Shaping a minibinder against a bacterial carboxymuconolactone decarboxylase-like protein

A phenylalanine sits on the first helix of the target, a bacterial carboxymuconolactone decarboxylase-like domain-containing protein, in a greasy patch flanked by charged side chains. An 85-residue minibinder started out with a helix and its C-terminal loop laid against this surface. All structures and outcomes described here are unverified predictions from a model, not measurements.

Target: MREVPERFLIFCERHPGLAAAYENLAAECRKAGPLGAKDQALAQLGVAVGAQVEGAVRSQARKALDTGLTPDEIRHAIMLSLTTIGFPRMMLALTWAEDLLVEN

Starting binder: ESEEERKKRIFVNLLVRAGYSRKPARLMFFVMAKLSPIGRRLLKEFFKIIEKEGGKLSQEEKVEILKEKLKEFYANSGLFDHLFN

Here is the predicted structure of the unmutated complex.
Amino acid sequence: MREVPERFLIFCERHPGLAAAYENLAAECRKAGPLGAKDQALAQLGVAVGAQVEGAVRSQARKALDTGLTPDEIRHAIMLSLTTIGFPRMMLALTWAEDLLVEN
Amino acid sequence: ESEEERKKRIFVNLLVRAGYSRKPARLMFFVMAKLSPIGRRLLKEFFKIIEKEGGKLSQEEKVEILKEKLKEFYANSGLFDHLFN
């Protein structure tokens, strides 16, 4: 059972306009161009890895699995960051994703 | 009790049965019902199923159906793109 931080849910309740606007913005980003679901998931995962945000990497790895991407494809996408963000940061992103890639 | 309050009670009670705390479950219902078109669609689908077949479904079967709708919500909502721990 996956856990969403309660303080984020409280934020959404206290600021419903911001939460709804963000949800609509995200929907518009997804339909703004021609990429299919797998390609979008890989692109979003790459952005999350580059941003070095643990929650984003984990969320995007899970979404990538939901599109039918394999664990090896997801690992490869993370490894492509090596030449931009360096070995320590690439390895940290792999570490954040690994238990999701074993425990679907 | 209004129809929405009945649906909230059913939703929350099923999630508590599944091991969620009551407050996060109520807040999740709010997010799905009020803030997200995808959330509203998934709740509508869920309640259509249990209204049609609810007398024949165990509580555990209802929990599993709800978990599948939550999985789909999580996968397709942008609100959780950066917050999974």
């Amino acid at each position: 059972m996956r856990e969403v931080p309660e303080r984020f849910l409280i934020f959404c309740e206290r600021h419903p306009g911001l939460a709804a606007a963000y949800e609509n913005l995200a929907a518009e980003c997804r339909k703004a161009g021609p990429l299919g679901a797998k390609d979008q998931a890989l692109a979003q995962l790459g952005v999350a890895v580059g941003a070095q945000v643990e929650g984003a990497v984990r969320s995007q790895a899970r979404k990538a699995l939901d599109t039918g991407l394999t664990p090896d494809e997801i690992r490869h996408a993370i490894m492509l960051s090596l030449t931009t963000i360096g070995f320590p940061r690439m390895m940290l992103a792999l570490t954040w994703a690994e238990d999701l890639l074993v425990e679907n | 009790e209004s129809e929405e309050e009945r649906k909230k009670r059913i939703f929350v009670n099923l999630l508590v049965r599944a091991g969620y705390s009551r407050k996060p479950a109520r807040l999740m219902f709010f997010v799905m019902a009020k803030l997200s078109p995808i959330g509203r669609r998934l709740l509508k689908e869920f309640f259509k199923i249990i209204e049609k077949e609810g007398g024949k479904l165990s509580q555990e079967e209802k929990v599993e159906i709800l978990k599948e709708k939550l999985k789909e919500f999580y996968a397709n909502s942008g609100l959780f793109d950066h917050l999974f721990n």

Each round made replacements in the reference, meaning the best binder so far. Replaced residues are always the binder's, and the residues they touch are the target's.

Round one was Lys67Gln + Leu83Ala + Phe84Glu. Lys67 had touched the target's Met1, Leu83 its Phe8, and Phe84 a patch including Arg2, Arg58, Ser59 and Arg62. By the model's reckoning, the variant bound about as well as the reference, which stayed. Gln67 only grazed Met1, Ala83 still reached Phe8, and Glu84 formed salt bridges with Arg2 and Arg62, perhaps offsetting the lost hydrophobic bulk.

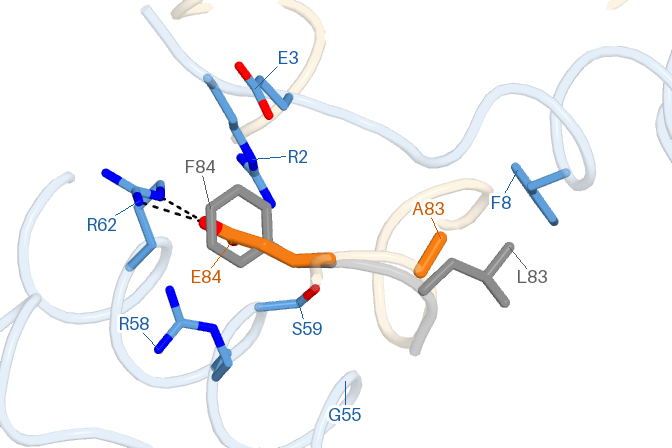
Phe84Glu and Leu83Ala near Phe8, Arg2 and Arg62, with old side chains gray, new ones orange and target residues blue. Each close-up shows one of several predicted models, with close polar atoms joined by dashes; some don't hold up in repeat predictions, and the text doesn't count them.

Round two tried Phe84Tyr alone, adding a hydroxyl to the ring that lay among the target's arginines. It was likely a wash and was not kept. Tyr84 retained only Ser59, suggesting that the other ring contacts were worth little.

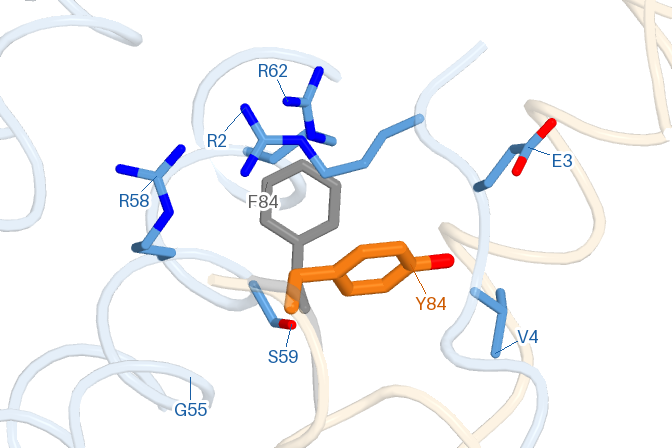
Phe84Tyr beside the target's Arg2, Arg58, Ser59 and Arg62.

Round three, Leu83Val, shortened a loop residue resting on the target's Phe8. The predicted interaction was strengthened, and the variant became the reference. Val83 kept Phe8 and added a backbone hydrogen bond to Ser59, while the binder's Asn85 gained hydrogen bonds to Arg2, Glu3 and Arg58. The compact, branched side chain may have let the tail settle closer.

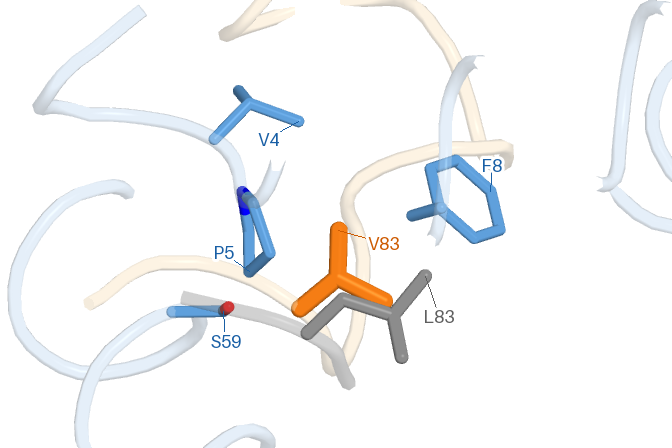
Leu83Val with the target's Val4, Phe8 and Ser59.

Round four, Lys23Gly + Leu27Ala + Val31Leu, altered the binder's second helix. Lys23 had a salt bridge with the target's Glu6, Leu27 covered Leu9, Ile10 and Glu13, and Val31 brushed Leu9 and Cys12. The model made this a far weaker binder, and it was dropped. Leu31 reached Cys12 and Ala27 kept its partners, but the Glu6 bridge vanished, as did the one between the binder's Arg26 and Glu13. Lost charge pairing and a helix-loosening glycine are plausible causes.

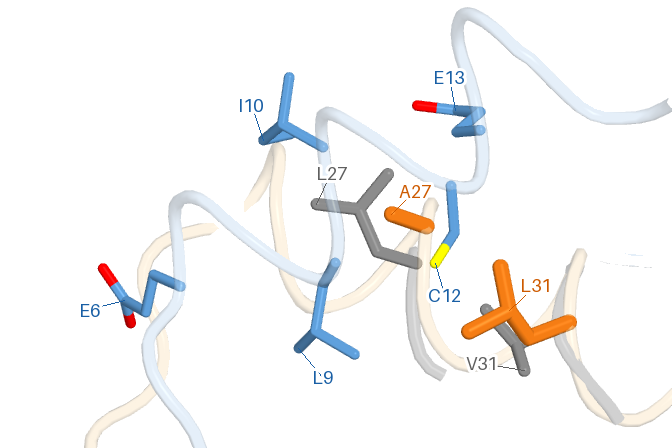
Leu27Ala and Val31Leu facing the target's Leu9, Ile10, Cys12 and Glu13.

Round five was Met28Leu + Asp81Asn. Met28 had lain against the target's Met1 and Leu9, and Asp81 formed a salt bridge with Lys63. The pair was likely a setback and was discarded. Leu28 hardly reached Leu9, Asn81 offered Lys63 only a neutral hydrogen bond, and the binder's Asn85 lost its hold on Arg2 and Glu3. Either replacement could have been responsible.

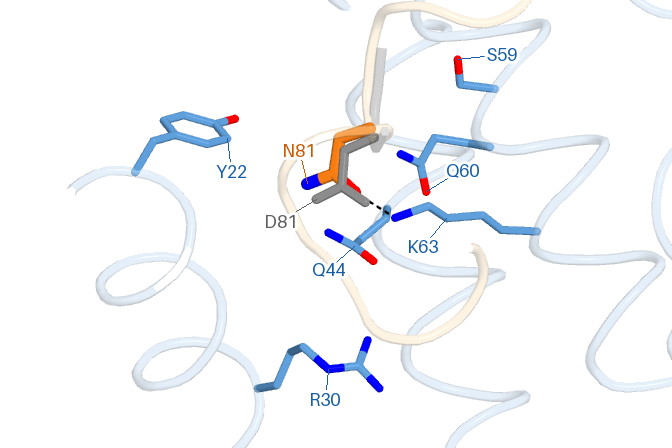
Asp81Asn near the target's Arg30, Gln60 and Lys63.

Round six was Ala75Ser + His82Asn + Asn85Gln. Ala75 had skimmed the target's Lys63 and Asp66, His82 touched Ala56, and Asn85 met Arg2, Glu3, Pro5 and Arg58. The modelled interaction was strengthened, and all three were carried forward. Ser75 hydrogen-bonded to Asp66 and Asn82 to Tyr22, while Gln85 kept Glu3 and Pro5. The new polar pairings may explain the gain, though none was tested alone.

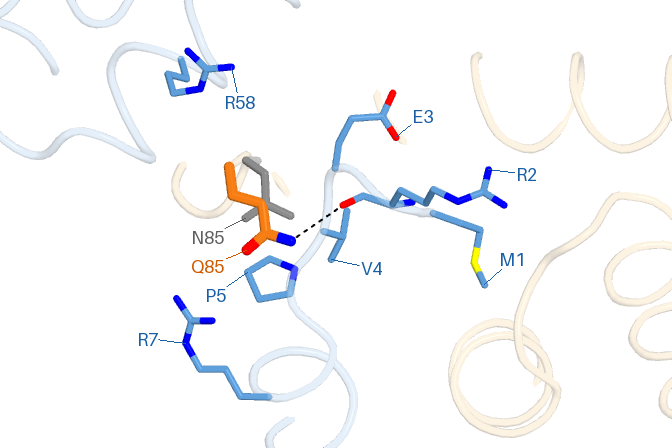
Asn85Gln alongside the target's Arg2, Glu3 and Pro5.

Round seven returned to Phe84Tyr, with Phe84 now against the target's Glu3, Val4, Arg58, Ser59 and Arg62. By the model's reckoning it matched the reference, which stayed. Tyr84 made only glancing contacts, again suggesting that a snug ring was dispensable.

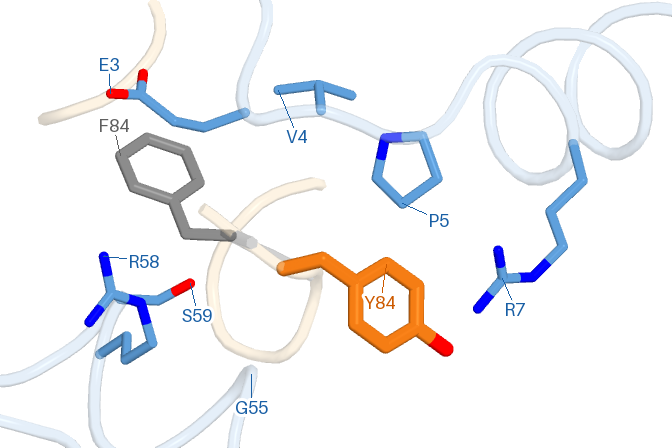
Phe84Tyr near the target's Glu3, Val4, Gly55 and Ser59.

Round eight was Gly19Tyr + Gln85Arg. Gly19 had no lasting partner, and Gln85 lay along the target's Glu3 and Pro5. This was likely a major setback and was rejected. The model could not place the binder reliably, so contacts offer no explanation. Tyrosine might have strained a loop that needed glycine, or arginine might have been repelled by the target's own arginines.

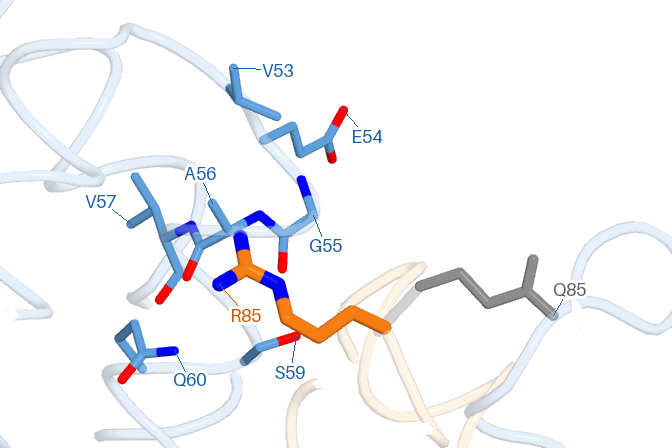
Gln85Arg, overlaid on the reference's pose, near the target's Val53, Glu54 and Ala56.

Round nine, Tyr20Arg, replaced a ring resting on the target's Met1 and Arg2. The predicted interaction was weakened, so tyrosine stayed. Arg20 touched Met1 and Glu3 and hydrogen-bonded to the backbone of Arg2, but the binder's Ser75 and Gln85 lost packing against Asp66 and Pro5. A flat ring may suit the methionine better than a flexible, charged chain.

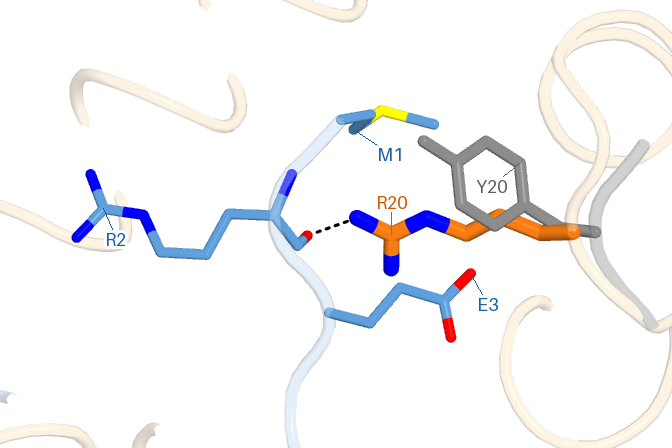
Tyr20Arg at the target's Met1, Arg2 and Glu3.

Round ten was Pro37Val + Tyr74Phe + Phe80Leu. Pro37 had grazed the target's Glu23 and Asn24, Tyr74 touched Val4 and hydrogen-bonded to the Met1 backbone, and Phe80 covered Val4 and Phe8. The model judged this a weaker binder, and it was set aside. Val37 drew away, Phe74 lacked the hydrogen bond, and Leu80 kept the same partners with a smaller surface. Any of these could have contributed.

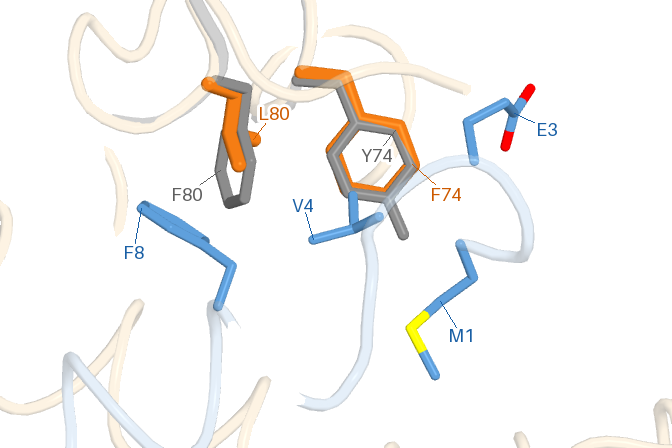
Phe80Leu and Tyr74Phe around the target's Met1, Val4 and Phe8.

Round eleven was Phe30Leu + Lys71Ser + Phe84Ile. Phe30 had spanned the target's Glu13 and Pro16, Lys71 brushed Asp66, and Phe84 lay between the N-terminal segment and the helix carrying Ser59. The set was likely a setback and was not kept. Leu30 lost Pro16, Ser71 had no steady partner, and Ile84 held only Glu3 and Ser59, so thinner packing overall may have been the cost.

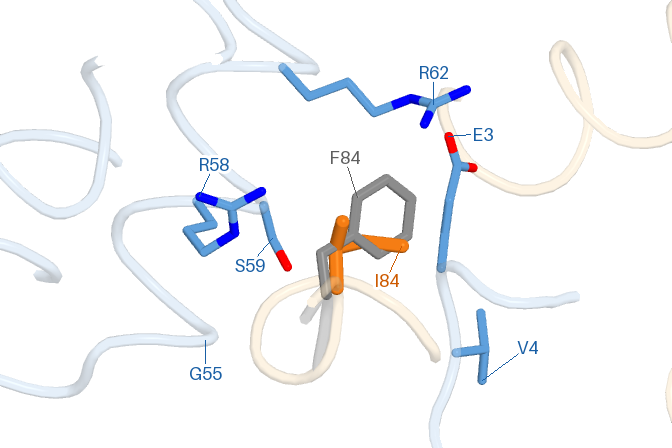
Phe84Ile among the target's Glu3, Val4, Ser59 and Arg62.

Round twelve was Leu15Phe + Phe30Tyr. Leu15 had no regular contact, while Phe30 lay over the target's Glu13 and Pro16. The computed interaction was weakened, and the reference stood. Phe15 reached Met1, but Tyr30 lost Pro16. Both variants altering position 30 thus fared worse, though neither isolated it.

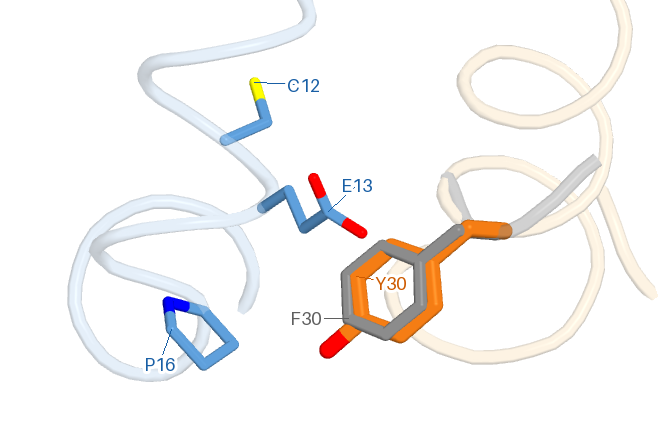
Phe30Tyr opposite the target's Cys12, Glu13 and Pro16.

Round thirteen, Ser36Ile, replaced a loop residue hydrogen-bonded to the target's Glu23. By the model's reckoning this was a weaker binder, so serine stayed. Ile36 still touched Glu23 but could not donate that bond, probably leaving the carboxylate with a greasy neighbor in place of a polar partner.

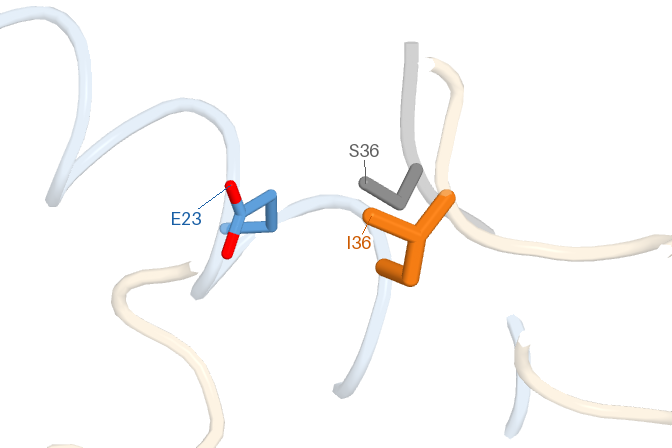
Ser36Ile next to the target's Glu23.

Round fourteen, Gly78Phe, put a ring on a loop residue whose backbone hydrogen-bonded to the target's Glu23. It was likely a large setback and was discarded. Phe78 kept the bond and added contacts with Glu23, Ala26, Ala27 and Arg30, but the binder's Asn76 lost its backbone bond to Arg30. The loop may need glycine's small size or unusual backbone angles more than extra contacts.

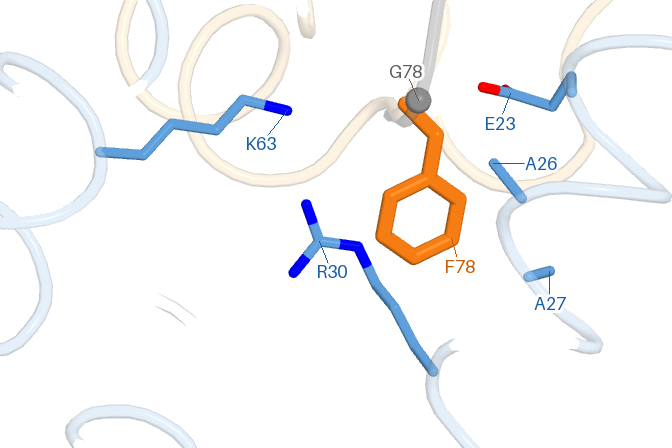
Gly78Phe beside the target's Glu23, Ala26, Ala27 and Arg30.

Round fifteen was Leu35Ala + Phe84Met. Leu35 had rested on the target's Cys12 and Pro16, and Phe84 on Glu3, Val4, Arg58, Ser59 and Arg62. The predicted interaction was strengthened, and this became the reference. Ala35 kept Pro16 and made a backbone hydrogen bond with Ala20, the binder's Ile38 gained one to Glu23, and Met84 retained most of the ring's partners. A closer-fitting loop may have outweighed losses such as Phe30's contact with Pro16, but the credit cannot be divided.

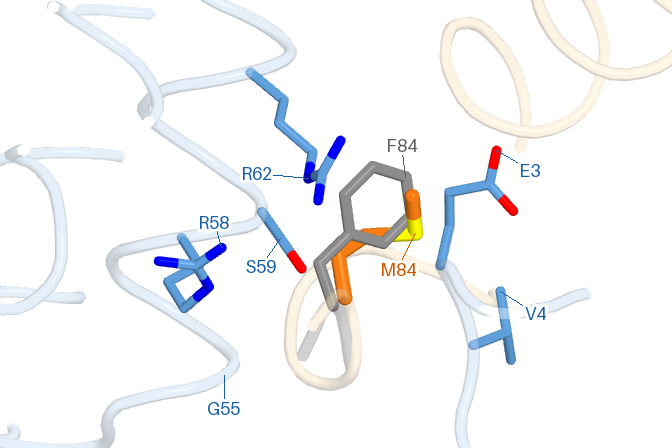
Phe84Met among the target's Glu3, Val4, Ser59 and Arg62.

Round sixteen was Arg26His + Phe80Ala + Asp81Val. Arg26 had a salt bridge with the target's Glu13, Phe80 covered Val4 and Phe8, and Asp81 bridged Arg30 and Lys63. The model rated this a far weaker binder, and it was dropped. No trustworthy arrangement of the complex emerged, plausibly because charge pairs and a hydrophobic anchor were removed together.

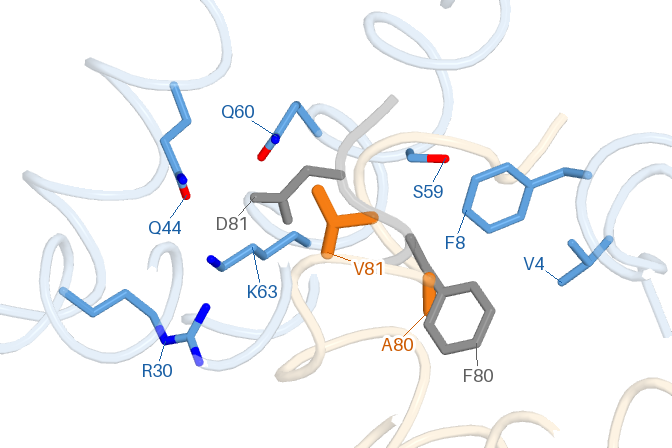
Asp81Val and Phe80Ala near the target's Val4, Phe8, Arg30 and Lys63.

Round seventeen, Lys71Arg, exchanged positive side chains at a position just skimming the target's Asp66. It was likely a wash, and lysine stayed. Arg71 found no steady partner, as might be expected at the edge of the interface.

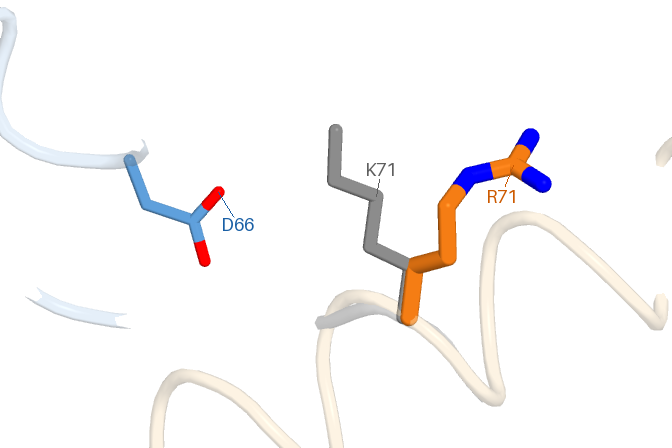
Lys71Arg near the target's Asp66.

The best design came from round fifteen and carried Leu35Ala + Ala75Ser + His82Asn + Leu83Val + Phe84Met + Asn85Gln. It was predicted to bind far better than the start, with a confidently modelled interface.

Final binder: ESEEERKKRIFVNLLVRAGYSRKPARLMFFVMAKASPIGRRLLKEFFKIIEKEGGKLSQEEKVEILKEKLKEFYSNSGLFDNVMQ

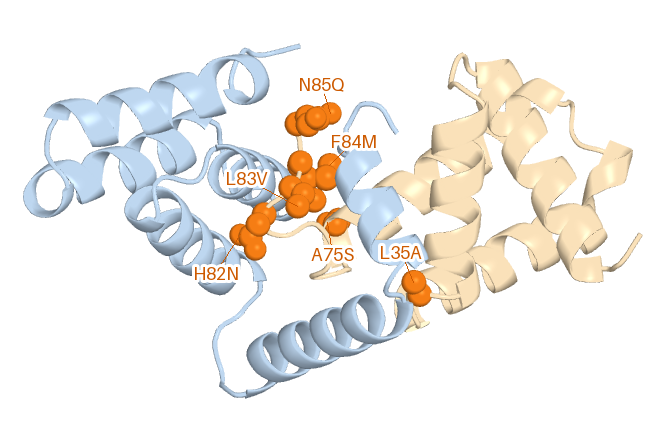
The final complex, with the target pale blue, the binder pale orange and the side chains that differ from the start as orange spheres.

For this target, the predictions favor hydrophobic cover ringed by matched polar partners. The binder's Leu79, Phe80 and compact Val83 surround the target's Phe8, its Leu27 and Phe30 lie along the stretch from Leu9 to Glu13, and its Tyr20 rests on Met1. Around these, the binder's Lys23 and Arg26 pair with Glu6 and Glu13, and its Asp81 with Arg30 and Lys63. Small polar side chains at binder positions 36, 75 and 82 supply hydrogen bonds to Glu23, Asp66 and Tyr22.

The predictions also favor loops that lie close enough for backbone hydrogen bonds, with alanine at binder position 35 and glycine at 78. Position 84 appears fairly tolerant, with methionine in the best design. The clearest things to avoid are bulk at 78, a hydrophobic residue at 36 and arginine at 20. Stripping the salt bridges or shrinking Phe80 also looks costly, though that evidence comes only from combined replacements.